User: How can a small protein cover a helical surface where aromatic and aliphatic side chains lie among charged ones? The target is a thioredoxin-like fold domain-containing protein from Candidatus Schekmanbacteria.

Target sequence: METKIKFHEDFKKAKKEAKSEHKLLFLFFHHPECGGCNKTINETFQDDNAVRMINERFIPMSFLTTKEKDLACEYGVEWTPSFMIVDDEGKELDRWEGFLPAEEFIPQLLLAEGLSYFRKQKYGKAISCLNEAVSKYPESGFTPQATYYLGICQYKESEDISSLRETYEKLHNRFPESYWTKKASPWVH

Starting minibinder: MDLEDFLEFLAEFPDETFSVDSNSEDEEEYFDLVREFLRGDDDIDDADRKIVIEFQIDLLEER

Predicted complex (target, then binder):
Amino acid sequence: METKIKFHEDFKKAKKEAKSEHKLLFLFFHHPECGGCNKTINETFQDDNAVRMINERFIPMSFLTTKEKDLACEYGVEWTPSFMIVDDEGKELDRWEGFLPAEEFIPQLLLAEGLSYFRKQKYGKAISCLNEAVSKYPESGFTPQATYYLGICQYKESEDISSLRETYEKLHNRFPESYWTKKASPWVH
Amino acid sequence: MDLEDFLEFLAEFPDETFSVDSNSEDEEEYFDLVREFLRGDDDIDDADRKIVIEFQIDLLEER
């Protein structure tokens, strides 16, 4: 696989390094005959911003589903490409599937990183990732979800319920038909 | 219905009600019930409102 992403060669060692460096792991499951996998490698994983984000913020691992069949089965990989954020014990925190060009992949990865820190109750780190997704990629399809969880994380950190009402107002104003706006609708009062 | 009874009622919704890809009528009913409880009780104070919203967040997002 030809990319500037510094994929580790051994998952057990990668998990130990993730623990020592206090980083999450980025897992890439792929298949040699998968067109979306080849586009990911040849386009998305050639983008300097995507490569830098993956190398600096995560411990990256790749797995061929033809060689790592037991691991792919353990994580329930049914499609390629599959992308996952896991912790240093290998616990899955978030996943998505399918090819995304870099301009969509980066906000998806920011959202996944933010959701992963939210699920680990690291609300400050989650806020940082989700703010970056919303502010740098305001037109991405991931912005409504990122806005929704940003509001929850801000509430969890501050205990100020006005953060949730303000979040609903933002969602309703810009994305009135979004599922995430509907899900936030109890926060209006 | 008082707050304790309302929260017990909400807790009985099945886990599959809240799947993002389900688009279920039960999920819509859940949100309608929460909105109606928060809107329709003239005596619900900010502390009780916070409890209902925190319960919703914990129920939906800690899975």

Expert: It has to bury nonpolar surface while leaving polar groups with partners or access to water. This binder approaches mainly through its second and third helices. Every structure and binding effect here, however plausible, is computed rather than measured.

User: What happens with phenylalanine in place of Ile53, in the binder's third helix?

Expert: Predicted binding is improved. Isoleucine reaches only target Ile161, whereas the ring also meets Leu164, Pro186 and Trp187, probably filling a hydrophobic hollow more completely. This candidate becomes the reference, the design that replacements are made in and compared with.

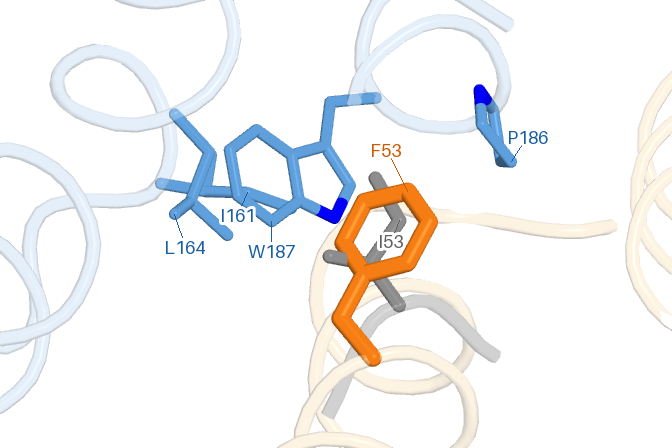
Phenylalanine (new, orange) in place of Ile53 (old, gray), with target Ile161, Leu164, Pro186 and Trp187 in blue. Dashes in these pictures mark polar contacts in a single prediction; only those that persist from model to model count as bonds in the text.

User: And lysine in place of Ile57, one turn along?

Expert: Predicted binding is sharply reduced. Isoleucine rests against target Phe118, Ile152, Tyr155 and Lys156, while the lysine candidate has no reliable placement. Burying a positive charge near another lysine is a likely cost.

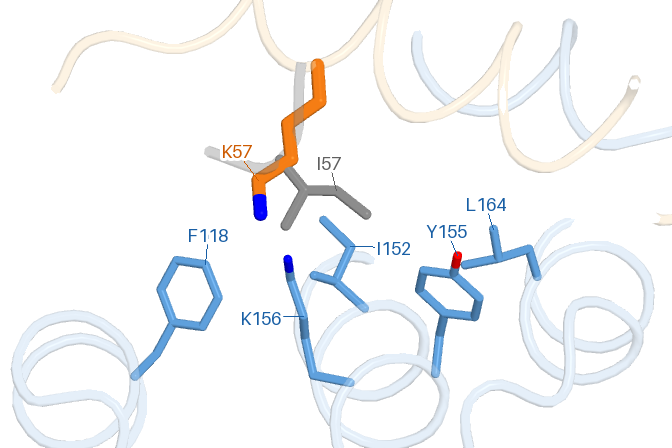
Lysine in place of Ile57, near target Phe118, Ile152, Tyr155 and Lys156.

User: What about leucine in place of Ile57?

Expert: This is predicted to impair binding. Leucine keeps target Ile152 and Tyr155 but loses Phe118 and Lys156, suggesting that shape matters here as well as hydrophobicity.

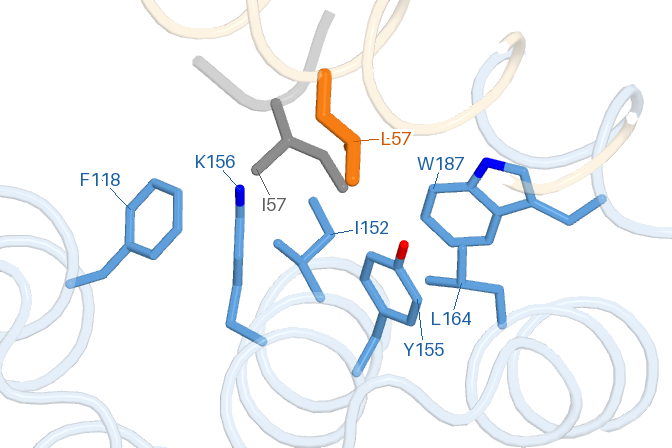
Leucine in place of Ile57, among target Phe118, Ile152, Tyr155 and Lys156.

User: In the second helix, how does valine in place of Phe31 fare together with leucine in place of Arg35?

Expert: Predicted binding is essentially unchanged. Valine gives up the ring's contacts with target Lys183 and Pro186, and leucine loses arginine's hydrogen bond to target Ser185. The binder shifts, perhaps compensating: its Asp32 pairs with target Lys183, and its Arg39 bonds to the Ser185 backbone. Neither replacement is kept.

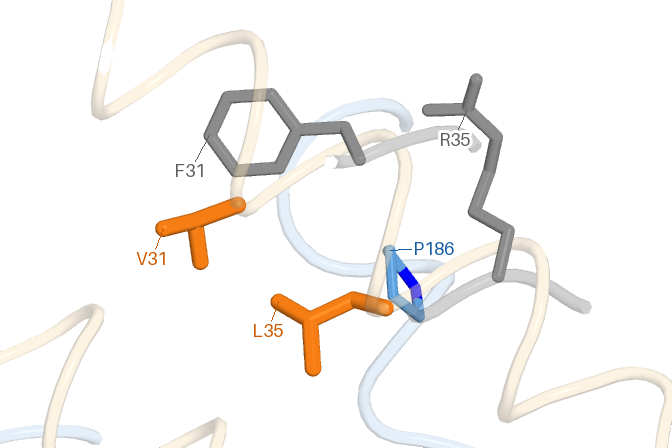
Valine in place of Phe31 and leucine in place of Arg35 by target Pro186, with the old binder overlaid on the new pose.

User: What does threonine in place of Asn23 do?

Expert: It leaves predicted binding about the same. Either loop residue lies against target Tyr179, and the reference keeps asparagine.

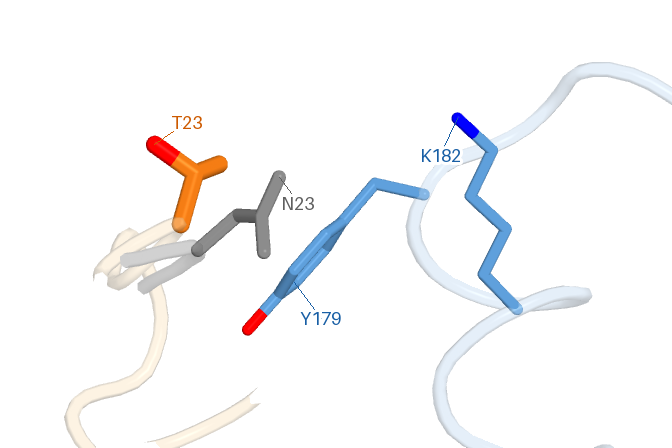
Threonine in place of Asn23, near target Tyr179 and Lys182.

User: Back in the third helix, what about tyrosine in place of Glu54?

Expert: It is predicted to impair binding severely. Glutamate lies against target Tyr155 and hydrogen-bonds to it; with tyrosine, no dependable complex emerges. The bulky, neutral ring may be unable to reproduce that arrangement.

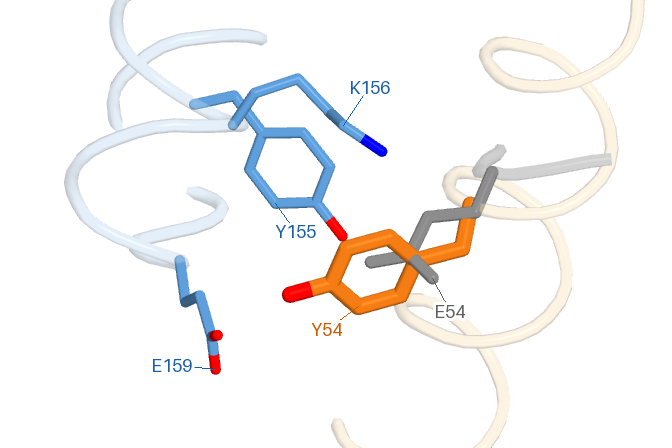
Tyrosine in place of Glu54, beside target Tyr155, Lys156 and Glu159.

User: And lysine in place of Arg63, at the binder's end?

Expert: Predicted binding is effectively unchanged. Both positive side chains only graze target Arg119, and the reference stands.

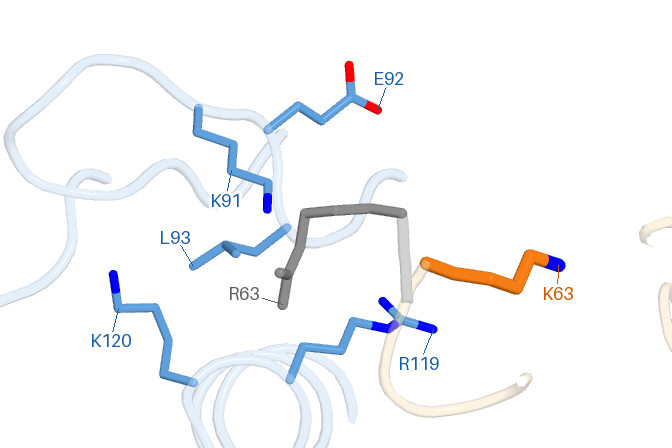
Lysine in place of Arg63, with target Glu92, Arg119 and Lys120.

User: How does proline in place of Arg35 fare?

Expert: Predicted binding is greatly reduced. Arginine hydrogen-bonds to target Ser185 and touches Pro186 and His189, while this candidate's position is uncertain. Since leucine is tolerated here in the paired replacement, proline's distortion of the helix is a likelier cause than the missing arginine.

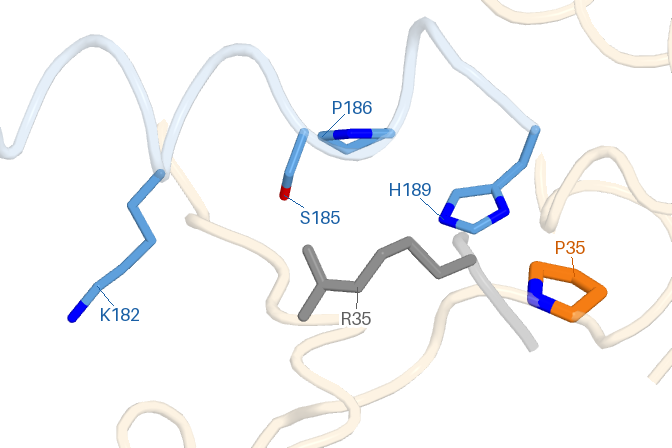
Proline in place of Arg35, overlaid on the earlier pose near target Ser185, Pro186 and His189.

User: What about isoleucine in place of Leu60, late in the third helix?

Expert: Binding is predicted to stay about level, so leucine remains. Isoleucine loses steady contact with target Phe118, Tyr148 and Tyr149. New hydrogen bonds from binder Gln56 and Glu61 to the target may offset that loss.

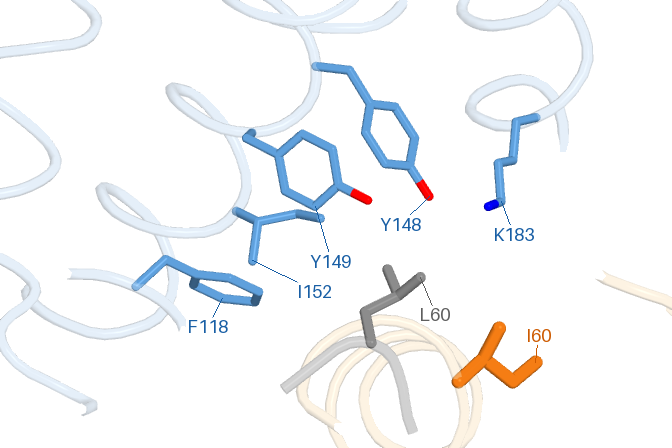
Isoleucine in place of Leu60, near target Phe118, Tyr148 and Tyr149.

User: And lysine in place of Asp46, early in that helix?

Expert: Predicted binding is strongly reduced, and no trustworthy bound arrangement appears. Aspartate merely brushes target Ile161, so the contacts do not explain this. Repulsion from nearby target Arg165 is one possibility.

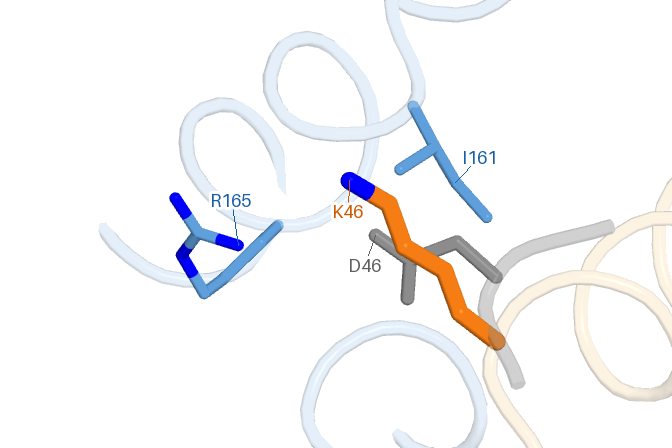
Lysine in place of Asp46, with target Ile161 and Arg165.

User: What comes of aspartate in place of Glu54 together with glutamine in place of Arg63?

Expert: The pair is predicted to improve binding, and both enter the reference. The shorter acid preserves the hydrogen bond to target Tyr155, while glutamine, like arginine, hardly reaches target Arg119. Binder Lys50 gains a salt bridge to target Glu159, which may help, but neither replacement can be credited alone.

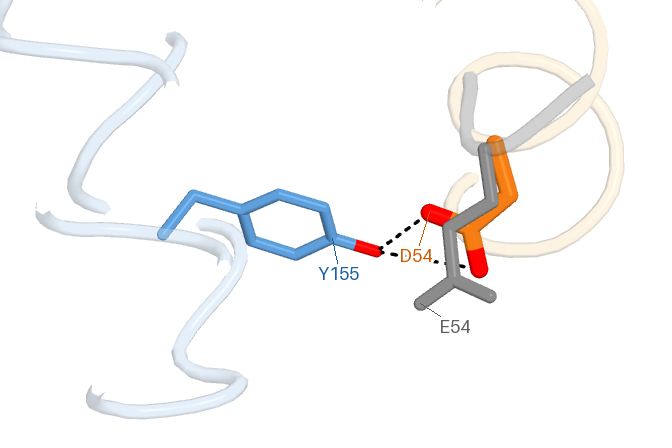
Aspartate in place of Glu54, beside target Tyr155.

User: What does alanine in place of Ser22 do?

Expert: Predicted binding is much the same. Neither residue makes lasting contact with the target from this loop, and serine stays.

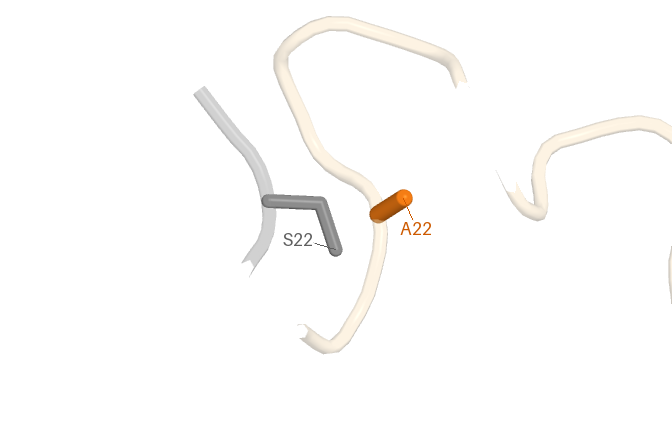
Alanine in place of Ser22, with the old binder overlaid on the new pose and no target residue close enough to draw.

User: And arginine in place of Ser24, in the same loop?

Expert: This leaves predicted binding practically unchanged. Arginine reaches target Tyr179, where serine has no steady partner, but binder Arg39 loses target His189. The replacement is not carried forward.

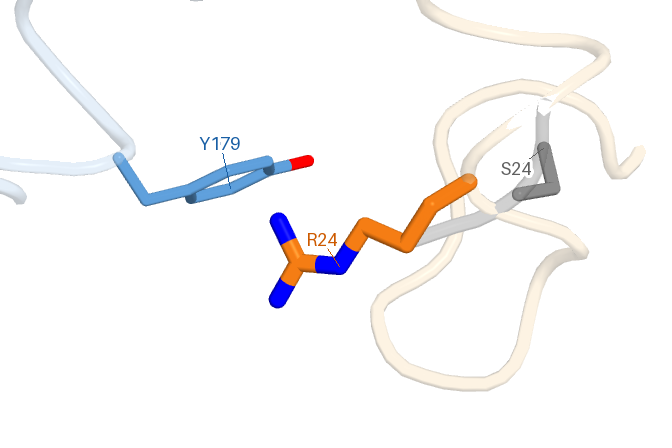
Arginine in place of Ser24, beside target Tyr179.

User: What about phenylalanine in place of Leu38 with arginine in place of Glu61, one in each contacting helix?

Expert: Together they are predicted to impair binding. Phenylalanine keeps target His189 and adds Pro186. Arginine loses glutamate's hydrogen bond to target Tyr123 and meets Arg119, bringing like charges together. That could be the cost, although the two replacements are not separated.

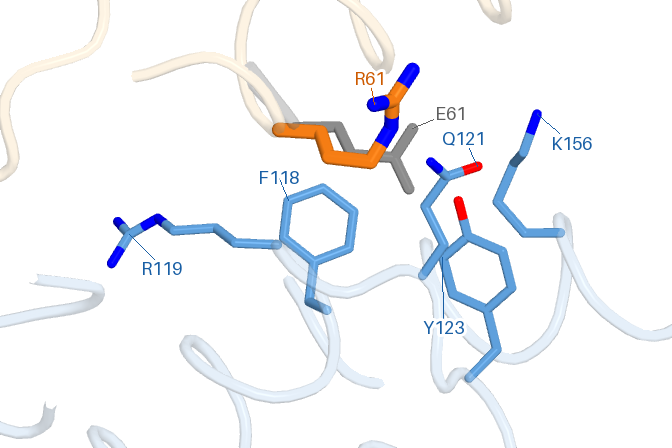
Arginine in place of Glu61, among target Phe118, Arg119, Gln121 and Tyr123.

User: How does tryptophan in place of Phe53 fare?

Expert: Predicted binding is reduced by a wide margin. Both rings touch target Ile161, Leu164, Pro186 and Trp187, so those contacts alone give no explanation. The larger ring may strain the fit: binder Gln56 loses its hydrogen bond to target Tyr148, and binder Arg49 approaches the like-charged target Arg165, though binder Asp46 gains a salt bridge there.

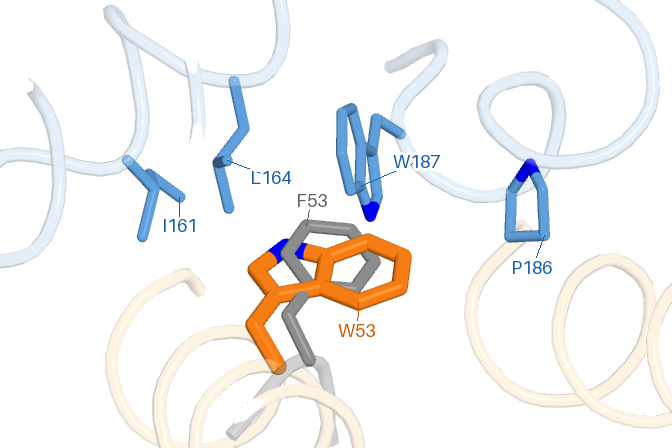
Tryptophan in place of Phe53, among target Ile161, Leu164, Pro186 and Trp187.

User: And tyrosine in place of Ile57?

Expert: It is predicted to impair binding greatly. In the current reference, isoleucine nestles against target Ile152, Tyr155 and Leu164; the tyrosine candidate cannot be placed with confidence. Its long ring and hydroxyl probably fit this space poorly.

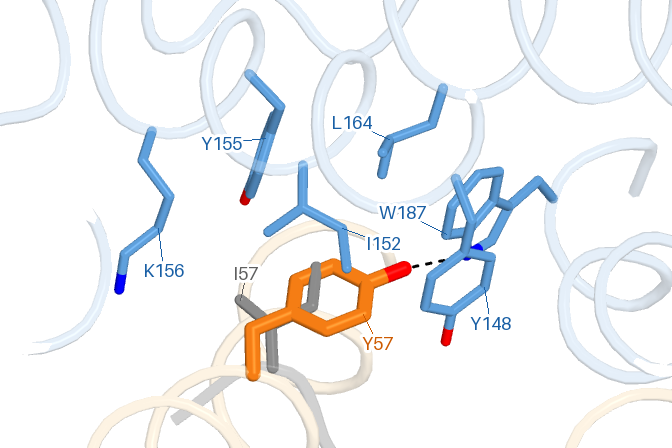
Tyrosine in place of Ile57, near target Ile152, Tyr155 and Leu164.

User: What happens with alanine in place of Asp54?

Expert: Predicted binding is reduced. Alanine loses both the packing and the hydrogen bond with target Tyr155, and binder Lys50 loses its salt bridge to target Glu159. This suggests that the carboxylate contributes something a merely small side chain cannot.

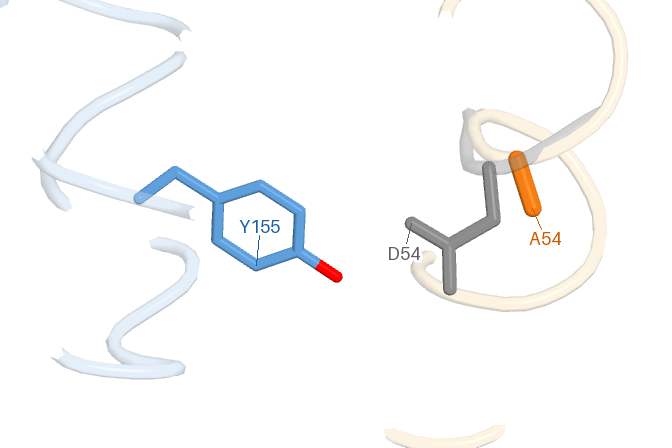
Alanine in place of Asp54, beside target Tyr155.

User: And leucine in place of Phe31?

Expert: Predicted binding is improved, making this candidate the reference. Leucine retains target Lys183 and Pro186 and adds Lys182. It may fit the lysines' hydrocarbon stems better than a rigid ring, while having reach that valine lacks in the earlier pair.

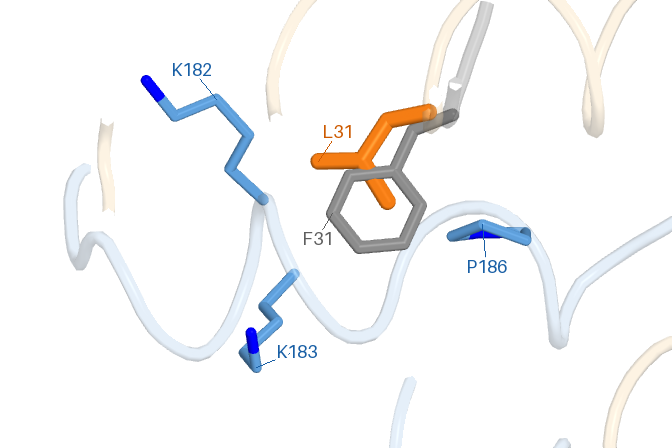
Leucine in place of Phe31, with target Lys182, Lys183 and Pro186.

User: Which design is best overall?

Expert: That last candidate, whose predicted binding is greatly improved over the start, with a confidently modelled interface. It carries leucine in place of Phe31, phenylalanine in place of Ile53, aspartate in place of Glu54 and glutamine in place of Arg63.

Final sequence: MDLEDFLEFLAEFPDETFSVDSNSEDEEEYLDLVREFLRGDDDIDDADRKIVFDFQIDLLEEQ

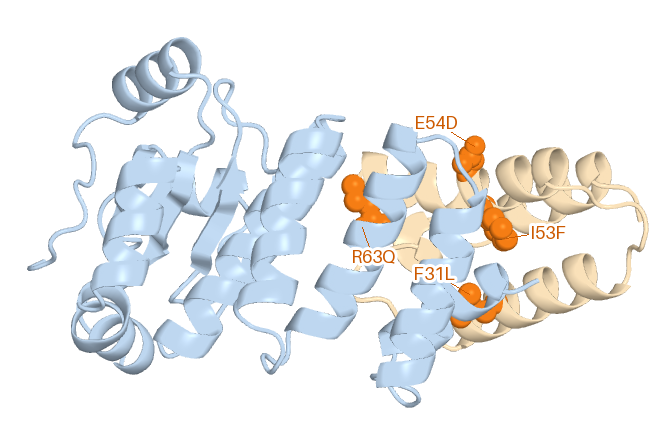
The final complex, with the target pale blue, the binder pale orange and side chains that differ from the start as orange spheres.

User: What does this target want from a binder?

Expert: The predictions favor closely fitted hydrophobic side chains flanked by polar partners. On the binder's third helix, that means phenylalanine at 53 against target Ile161, Leu164, Pro186 and Trp187, isoleucine at 57 against target Ile152 and Tyr155, and an acid at 54 to hydrogen-bond with that tyrosine. On the second helix, they favor leucine at 31 against target Lys182, Lys183 and Pro186. Keeping binder Asp46 and Glu61 looks prudent, though the evidence for Glu61 comes from a paired replacement.

Binder positions 22, 23, 24, 60 and 63 tolerate the replacements tried. The predictions disfavor tryptophan at 53, tyrosine or alanine at 54, proline at 35, lysine at 46, and lysine, tyrosine or even leucine at 57.